# Designing a minibinder against a KTSC domain-containing protein

The target is a KTSC domain-containing protein from Hymenobacter, and the binder is a 92-residue minibinder.

Target sequence: MPYSLQTFQSIPFEQQVTVVWNEGKYIATRYEEEDTVGLYHMDGGFFVELYYDSYQNKMVERTNSFSDPEGLEDYTPYVKLNDLM

Starting design, the first incumbent: MEKIKLTLEVKAKDHPEIFNNKEKLEEFIDVQKIFIEAFAEYYKRKYQKEYKEEGIKVSVALSEDKVTLFISDDTASGVDRVELSGPLTINN

The predicted pose of the binder on its target:
């Protein structure tokens, strides 16, 4: 049975990463100052962001998870508005 | 004329684990449809202060190398779309 958003948010970070590895489907990557952010869709019907600190070459020890579409606002700048080649 | 076109780029060479595996590529395309539908809902909410719901249409186009979401607002400015690009192989 897939994790719900509420259950996912209640488990420790290391378990969250494992659940993303097992249930997550990669969507896109975005960049936030010093972090590389991977976006995943979970079988339970929600989104998770995993953060990678490229300066320290390690994963940031937190996630961001949400089901509300407003959480996708940050993905607008990922897209080049006039670049279709 | 003003057209807002949003394009989400995912390059196949950056993701060989997806684009070189037919099952993973199909999953990737399916999840892009989920993402596009959620992003369209976000976009619709962003506009709600300025026009009615009947003005927003969402359609999805899938081609060999991209997924295109069309979001249009027939009360104001025009067609916005989200496109994904990369070498995609589609079974249909």
């Amino acid at each position: 049975m897939p994790y719900s958003l509420q259950t996912f948010q209640s488990i420790p970070f290391e378990q969250q990463v494992t659940v993303v590895w097992n249930e997550g489907k990669y969507i896109a990557t975005r960049y936030e100052e010093e972090d590389t952010v991977g976006l995943y869709h979970m079988d339970g019907g929600f989104f998770v962001e995993l953060y990678y600190d490229s300066y320290q070459n390690k994963m940031v020890e937190r996630t961001n998870s949400f089901s509300d579409p407003e959480g996708l606002e940050d993905y607008t700048p990922y897209v080049k508005l006039n670049d279709l080649m | 004329m003003e057209k807002i076109k949003l394009t989400l780029e995912v390059k196949a060479k950056d993701h060989p684990e997806i684009f070189n595996n037919k099952e993973k590529l199909e999953e990737f395309i399916d999840v892009q449809k989920i993402f596009i539908e959620a992003f369209a809902e976000y976009y619709k909410r962003k506009y709600q202060k300025e026009y009615k719901e009947e003005g927003i249409k969402v359609s999805v186009a899938l081609s060999e190398d991209k997924v295109t979401l069309f979001i249009s607002d027939d009360t104001a400015s025009g067609v916005d779309r989200v496109e994904l690009s990369g070498p995609l192989t589609i079974n249909n």

Nothing here was tested in the lab: the structures are computed, and each effect was called from how a structure prediction model rated the interface.

## 1. N21D and V31A

This variant combined N21D, in a binder loop, with V31A, on the binder's second helix. Its predicted affinity rose, and it became the incumbent. V31 had packed against the target's K25, I27 and H41, whereas A31 only grazed K25, Y26 and I27. Residue 21 had no steady target contact before or after. Elsewhere, the binder's Y42 picked up packing on the target's T76. The contacts don't really explain the gain, since the edited positions lost more than they won, and the two replacements were not separated.

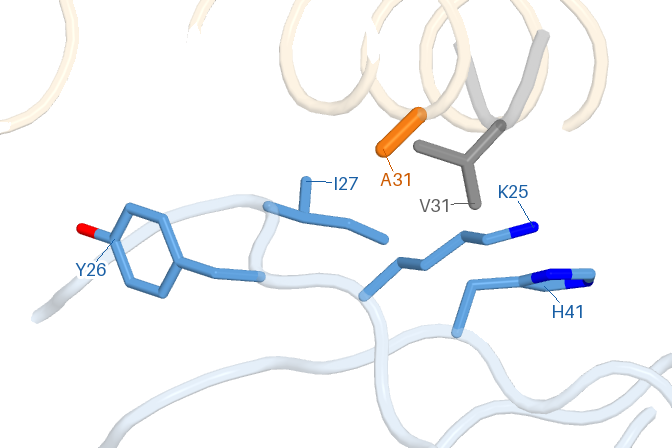
V31A in close-up, with the old side chain in gray, the new one in orange and the target's K25, Y26, I27 and H41 in blue. These views use one predicted model apiece and draw its polar contacts as dashes; the text goes by what most predictions agree on, which may be fewer bonds.

## 2. L8I, E27Q, A38I and E41D

These four replacements, one on the first strand and three on the second helix, were made together, and the variant was predicted to bind much worse. The incumbent stayed. I8 lost the packing L8 had on the target's V79, Q27 kept only a light touch on K25, and D41 no longer reached P69. I38 did hold F47 and added P69. The binding pose also shifted: binder R45 lost its salt bridge with D68, F39 lost Y75 and Y42 lost T76, while Y42 gained a hydrogen bond to E73 and K46 a salt bridge with it. One likely factor is that aspartate is shorter than glutamate, but four changes at once leave the blame shared.

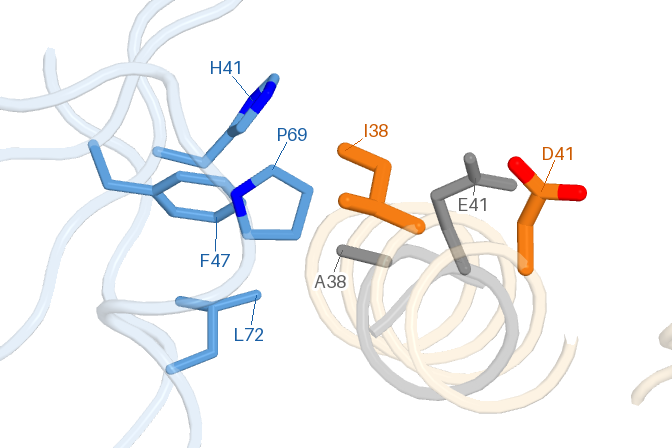
A38I and E41D, with the target's H41, F47, P69 and L72.

## 3. I18Y, F35V, Y43T and S77F

Here I18Y sat on the first helix, F35V and Y43T on the second, and S77F in a loop. The variant scored below the incumbent, which was kept. F35 had been packed among the target's I27, L39, L72 and Y75; V35 kept I27, touched Y78 and lost the other three. T43 gave up Y43's packing on L81. Y18 still packed on Y26, residue 77 touched nothing steadily in either form, and the unedited E27 lost K25. The smaller side chains at 35 and 43 probably covered less of the target's greasy surface.

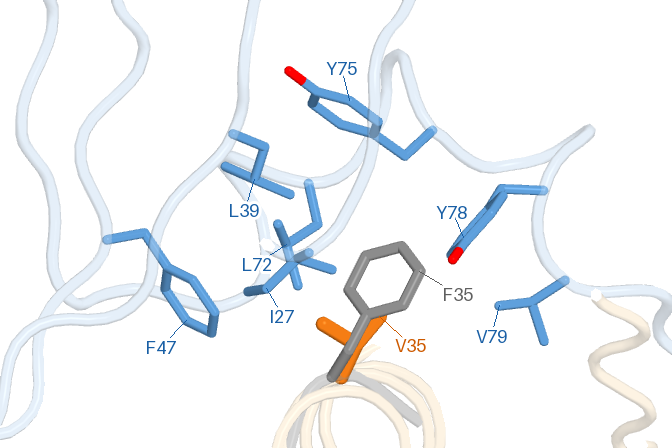
F35V, with the target's I27, L39, F47, L72, Y75, Y78 and V79.

## 4. A31L and E41Y

Both replacements were on the second helix, and together they were predicted to destabilize the complex severely. The incumbent was retained. Before the change, A31 grazed K25, Y26 and I27, and E41 packed on P69. Afterwards the model could not place the partners reliably, so no new contacts can be read. Bulk at 31 is not an adequate explanation by itself, because the starting design carried a valine there and still had a readable interface. The contacts leave open which replacement did the harm.

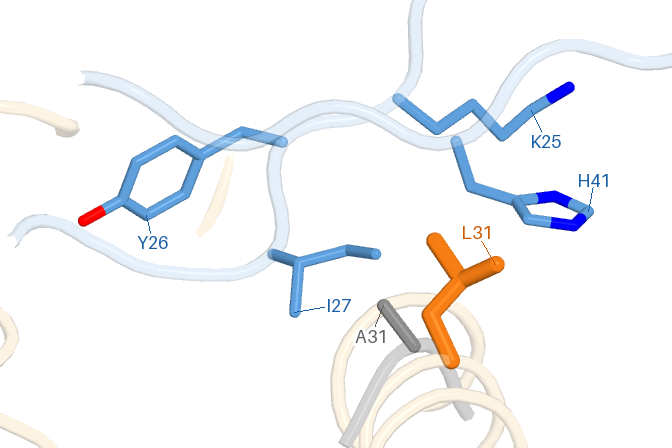
A31L, with the target's K25, Y26, I27 and H41.

## 5. Q32L and Y42A

This variant changed two neighbors of the target on the second helix, and its predicted affinity fell sharply, so the incumbent remained in place. The side chain of Q32 had made a hydrogen bond to the backbone of the target's I27, while Y42 packed on P69, E70, E73 and T76. The new complex had no trustworthy arrangement to inspect. A plausible reading is that both losses mattered: leucine's side chain cannot hydrogen bond, and alanine has no aromatic ring.

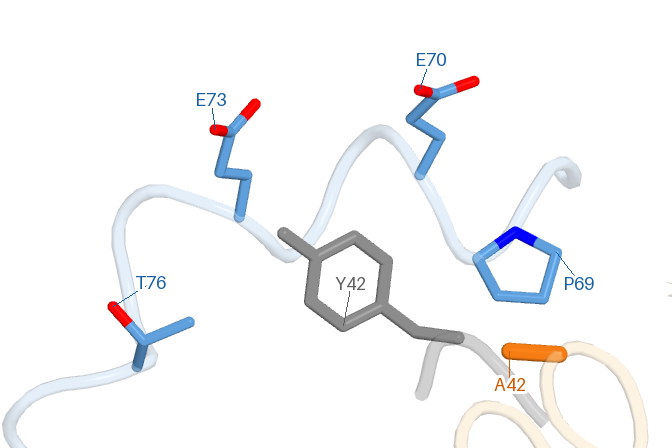
Y42A laid onto the earlier design's pose, with the target's P69, E70, E73 and T76.

## 6. E27D, Q32L, F35R and E41I

All four replacements fell on the second helix, and the variant scored far below the incumbent, which was not displaced. In the incumbent, E27 packed on K25, Q32 hydrogen bonded to the backbone of I27, F35 packed on I27, L39, L72 and Y75, and E41 packed on P69. None of these could be traced in the variant, whose predicted docking was too uncertain. R35 probably hurt by putting a positive charge where the target offers mostly greasy side chains, though three other edits came with it.

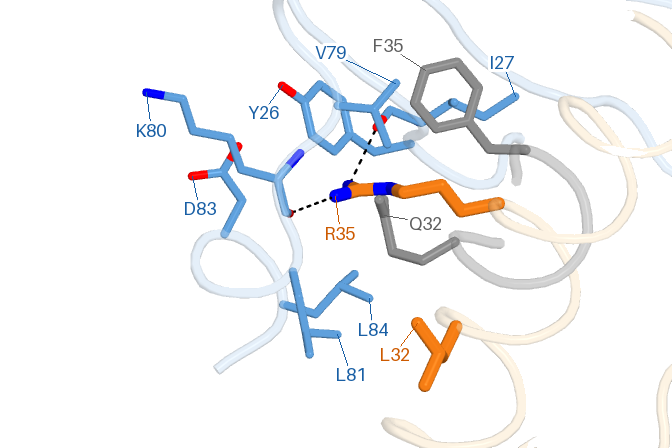
F35R and Q32L, with the target's Y26, I27, V79, K80, L81, D83 and L84.

## 7. F28I and E41D

With F28I and E41D, both on the second helix, the variant was predicted to bind much worse, and the incumbent carried on. F28 had packed on the target's Y26, and E41 on P69. What replaced those contacts is unknown, because the prediction did not settle on a pose. Isoleucine is greasy but not aromatic, so a ring facing Y26 may be worth keeping; E41D could equally have contributed.

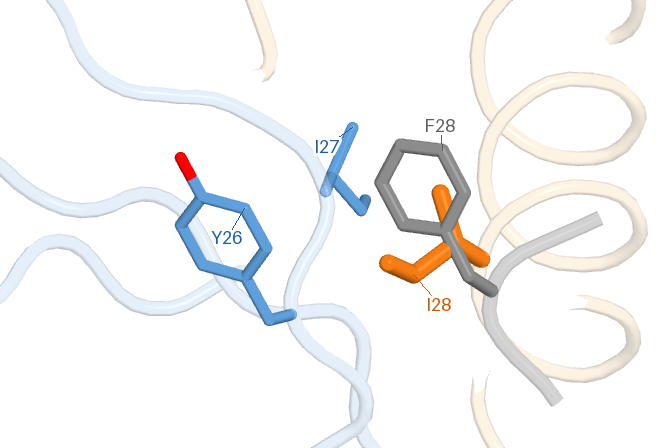
F28I, with the target's Y26 and I27.

## 8. L8A and F35R

This pair joined L8A on the first strand to F35R on the second helix. It was predicted to destabilize the complex strongly, leaving the incumbent unchanged. L8 had packed on V79, and F35 on I27, L39, L72 and Y75. The variant's interface could not be resolved with any confidence. Arginine's charge is again a poor match for that greasy group, which is the likelier problem, but the loss of leucine's bulk at position 8 was not tested apart from it.

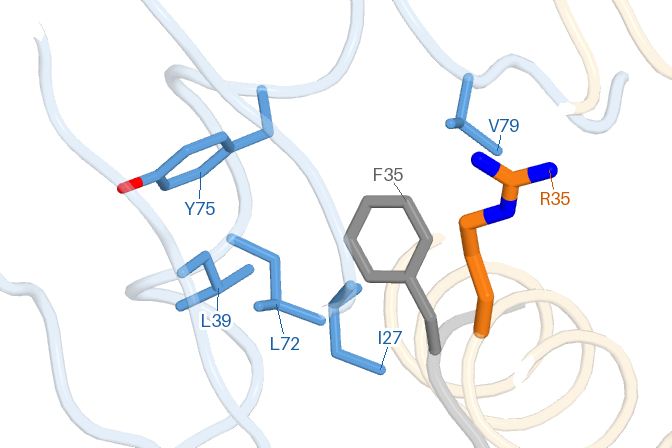
F35R, with the target's I27, L39, L72, Y75 and V79.

## 9. I34N and Y42N

Two second-helix residues became asparagine here, and predicted affinity dropped by a large margin. The incumbent held. I34 had packed on the target's H41, and Y42 on P69, E70, E73 and T76. No dependable pose emerged to show where the asparagines went. Small polar side chains probably cannot replace the packing surface of isoleucine and tyrosine, though the variant does not say which loss weighed more.

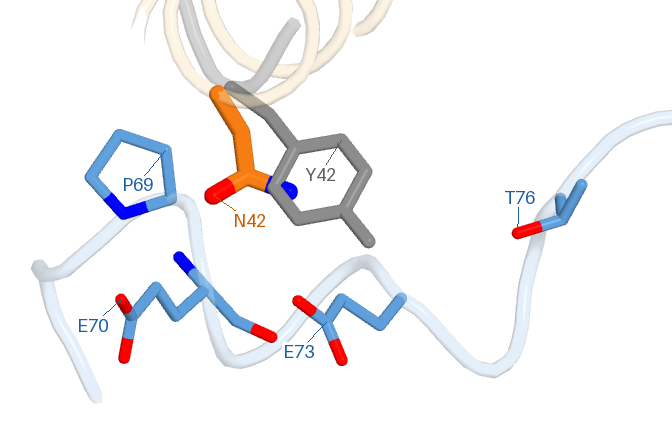
Y42N, with the target's P69, E70, E73 and T76.

## 10. K3D and Q32D

K3D, on the first strand, and Q32D, on the second helix, gave a variant that scored far below the incumbent, so neither was carried forward. K3 had lightly touched the target's D83; D3 lightly touched N82 instead. D32 lost the hydrogen bond to the backbone of I27 and only brushed that residue. The pose moved as well, and Y42 lost T76. Aspartate is shorter than glutamine and charged, which may explain the lost bond.

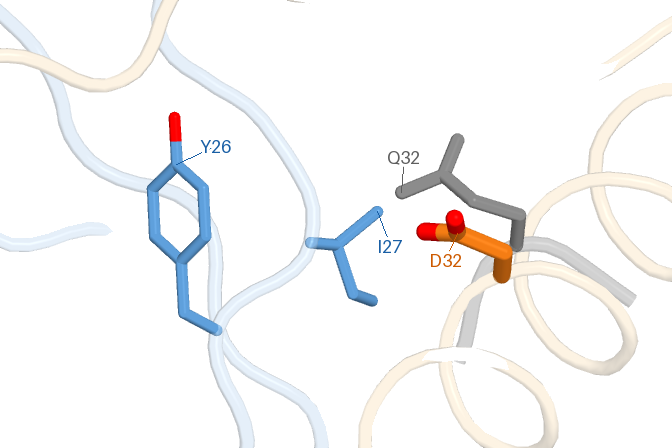
Q32D, with the target's Y26 and I27.

## 11. K5L and F39M

This variant replaced K5 on the first strand and F39 on the second helix. It was predicted to bind better and became the new incumbent. L5 kept the backbone-to-backbone hydrogen bond with the target's N82, although K5's packing on N82 went. M39 still packed on L72, T76 and V79 but lost Y75. Nearby, F35 gained Y78 and Y43 gained T76. Methionine is greasy like phenylalanine, which probably helped preserve most of the packing; the two edits' shares cannot be divided.

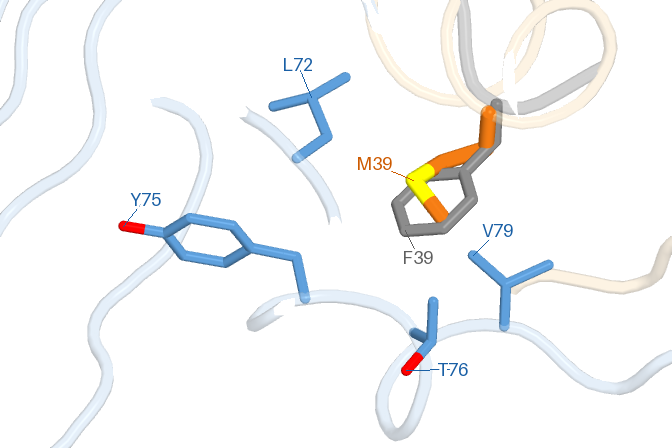
F39M, with the target's L72, Y75, T76 and V79.

## 12. L5A, L6D, L8N and A31S

Three first-strand replacements were combined with A31S on the second helix, and the variant was predicted to bind worse. The incumbent stayed. A5 lost the backbone bond with N82, D6 lost L6's packing on V79 and L81, and N8 only skimmed P77 and Y78, where L8 had packed on Y78. S31 gained a hydrogen bond to the backbone of Y26. In the shifted pose, binder T7 lost its hydrogen bonds with K80 and N82, and binder Y47 lost the target's L84, while the binder's own L84 gained V79. Putting polar side chains where leucines met greasy residues likely weakened the strand's hold.

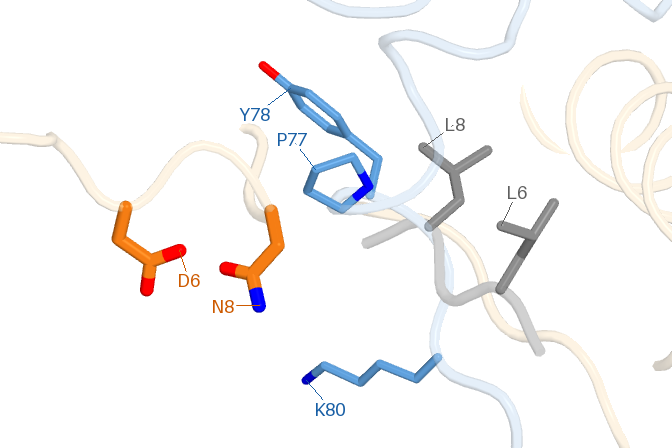
L6D and L8N, with the old binder laid onto the new pose and the target's P77, Y78 and K80.

## 13. L6Y, I18L, A31E and Y47F

This set touched the first strand, the first helix and, twice, the second helix. Predicted affinity decreased greatly, and the incumbent was kept. Previously L6 packed on V79 and L81, I18 on Y26, and Y47 on the target's L84, while A31 only grazed K25, Y26 and I27. The new arrangement was too uncertain to read, so the contacts cannot single out a cause among the four.

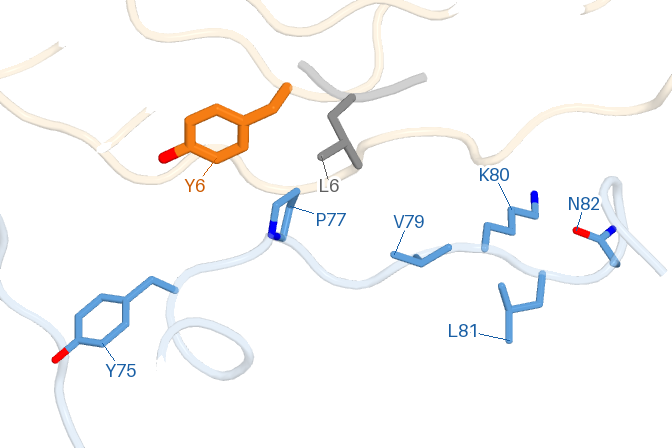
L6Y, with the target's Y75, P77, V79, K80, L81 and N82.

## 14. M1P, V10I, D30E and A38S

Four replacements spread over a loop, the first strand and the second helix gave a variant that scored above the incumbent and took its place. Residues 1, 10 and 30 had no steady target contact in either form, and S38 packed on the target's F47 just as A38 had. The contacts therefore don't account for the predicted gain. Serine is nearly as small as alanine, which fits the unchanged packing there.

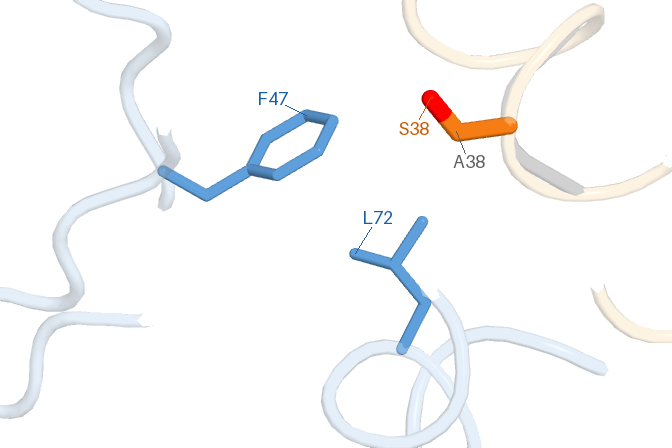
A38S, with the target's F47 and L72.

## 15. Q32N and I71V

Q32N on the second helix came with I71V on the third strand, and the variant was predicted to bind worse than the incumbent, which remained. Q32's hydrogen bond to the backbone of I27 disappeared, leaving N32 with a light touch on that residue. Position 71 had no steady target contact before or after. Asparagine has glutamine's amide on a shorter side chain, so reach is the probable problem.

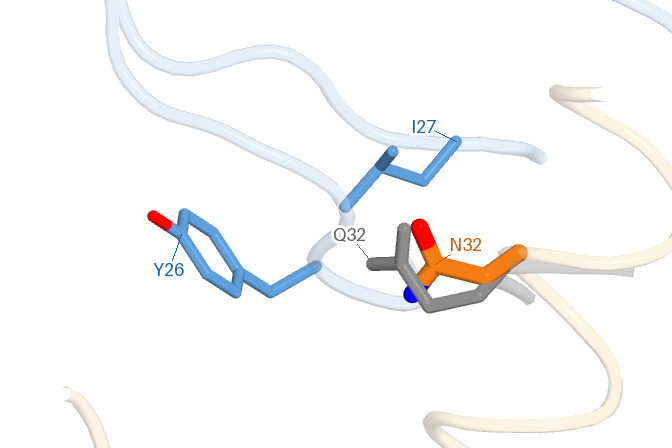
Q32N, with the target's Y26 and I27.

## 16. F35K, Y42K, Y43I and R45Y

All four replacements were on the second helix, and they were predicted to destabilize the complex badly; the incumbent stood. F35 had packed on I27, L39, L72, Y75 and V79, Y42 on P69, E70, E73 and T76, and Y43 on T76 and L81. R45 packed on P69 and formed a salt bridge with D68. The model found no reliable placement for the variant. Lysine's charge probably suits the greasy surroundings of position 35 poorly, and tyrosine at 45 cannot replace arginine's charge, but the effects remain entangled.

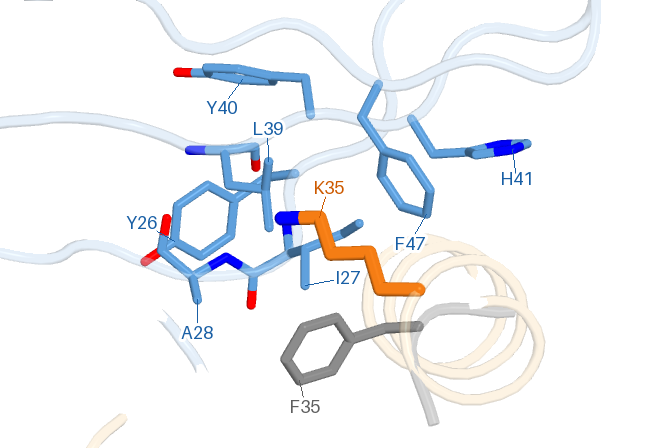
F35K laid onto the earlier design's pose, with the target's Y26, I27, A28, L39, Y40, H41 and F47.

## The best design

The variant from trial 14 finished as the overall best, with predicted affinity far above that of the starting design. It carries M1P, K5L, V10I, N21D, D30E, V31A, A38S and F39M.

Final design: PEKILLTLEIKAKDHPEIFNDKEKLEEFIEAQKIFIESMAEYYKRKYQKEYKEEGIKVSVALSEDKVTLFISDDTASGVDRVELSGPLTINN

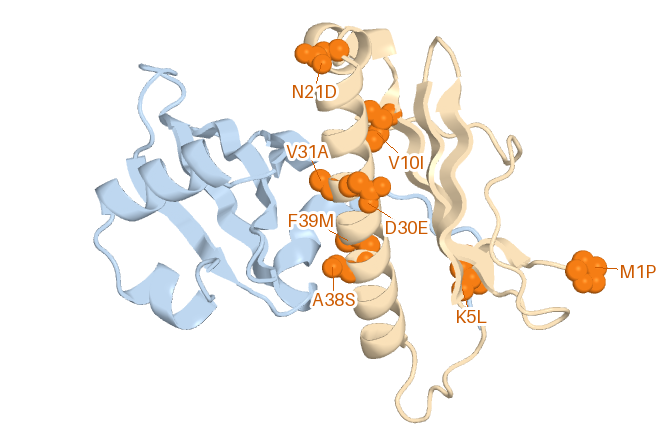
The whole final complex, with the target in pale blue, the binder in pale orange and the side chains that differ from the start as orange spheres.

## What this target wants from a binder

The predictions favor a second helix that presents a large greasy face. F35 is its center, among I27, L39, L72, Y75 and V79: valine, arginine and lysine there all came in losing variants, so a large aromatic looks best and charge looks risky. Y42 should probably stay aromatic, since alanine, asparagine and lysine all accompanied large losses. F28 against Y26 and I34 against H41 also look worth keeping, on the evidence of one paired test each. Position 39 is more tolerant, as methionine served in a better variant.

Polar contacts need the right reach. Q32 has the clearest case: leucine, aspartate and asparagine all lost, and asparagine's only companion edit lay away from the target. Keep E41 near P69 and R45 paired with D68, though their replacements were never tested alone.

On the first strand, leucines at 6 and 8 appear to suit V79, L81 and Y78, and position 5 accepted leucine while keeping its backbone bond to N82. At 31 and 38, small residues are the safer choice: alanine and serine, respectively, appeared in improved variants, while larger replacements came in losing ones. Above all, avoid charge in the greasy center and shortened side chains where a contact depends on reach.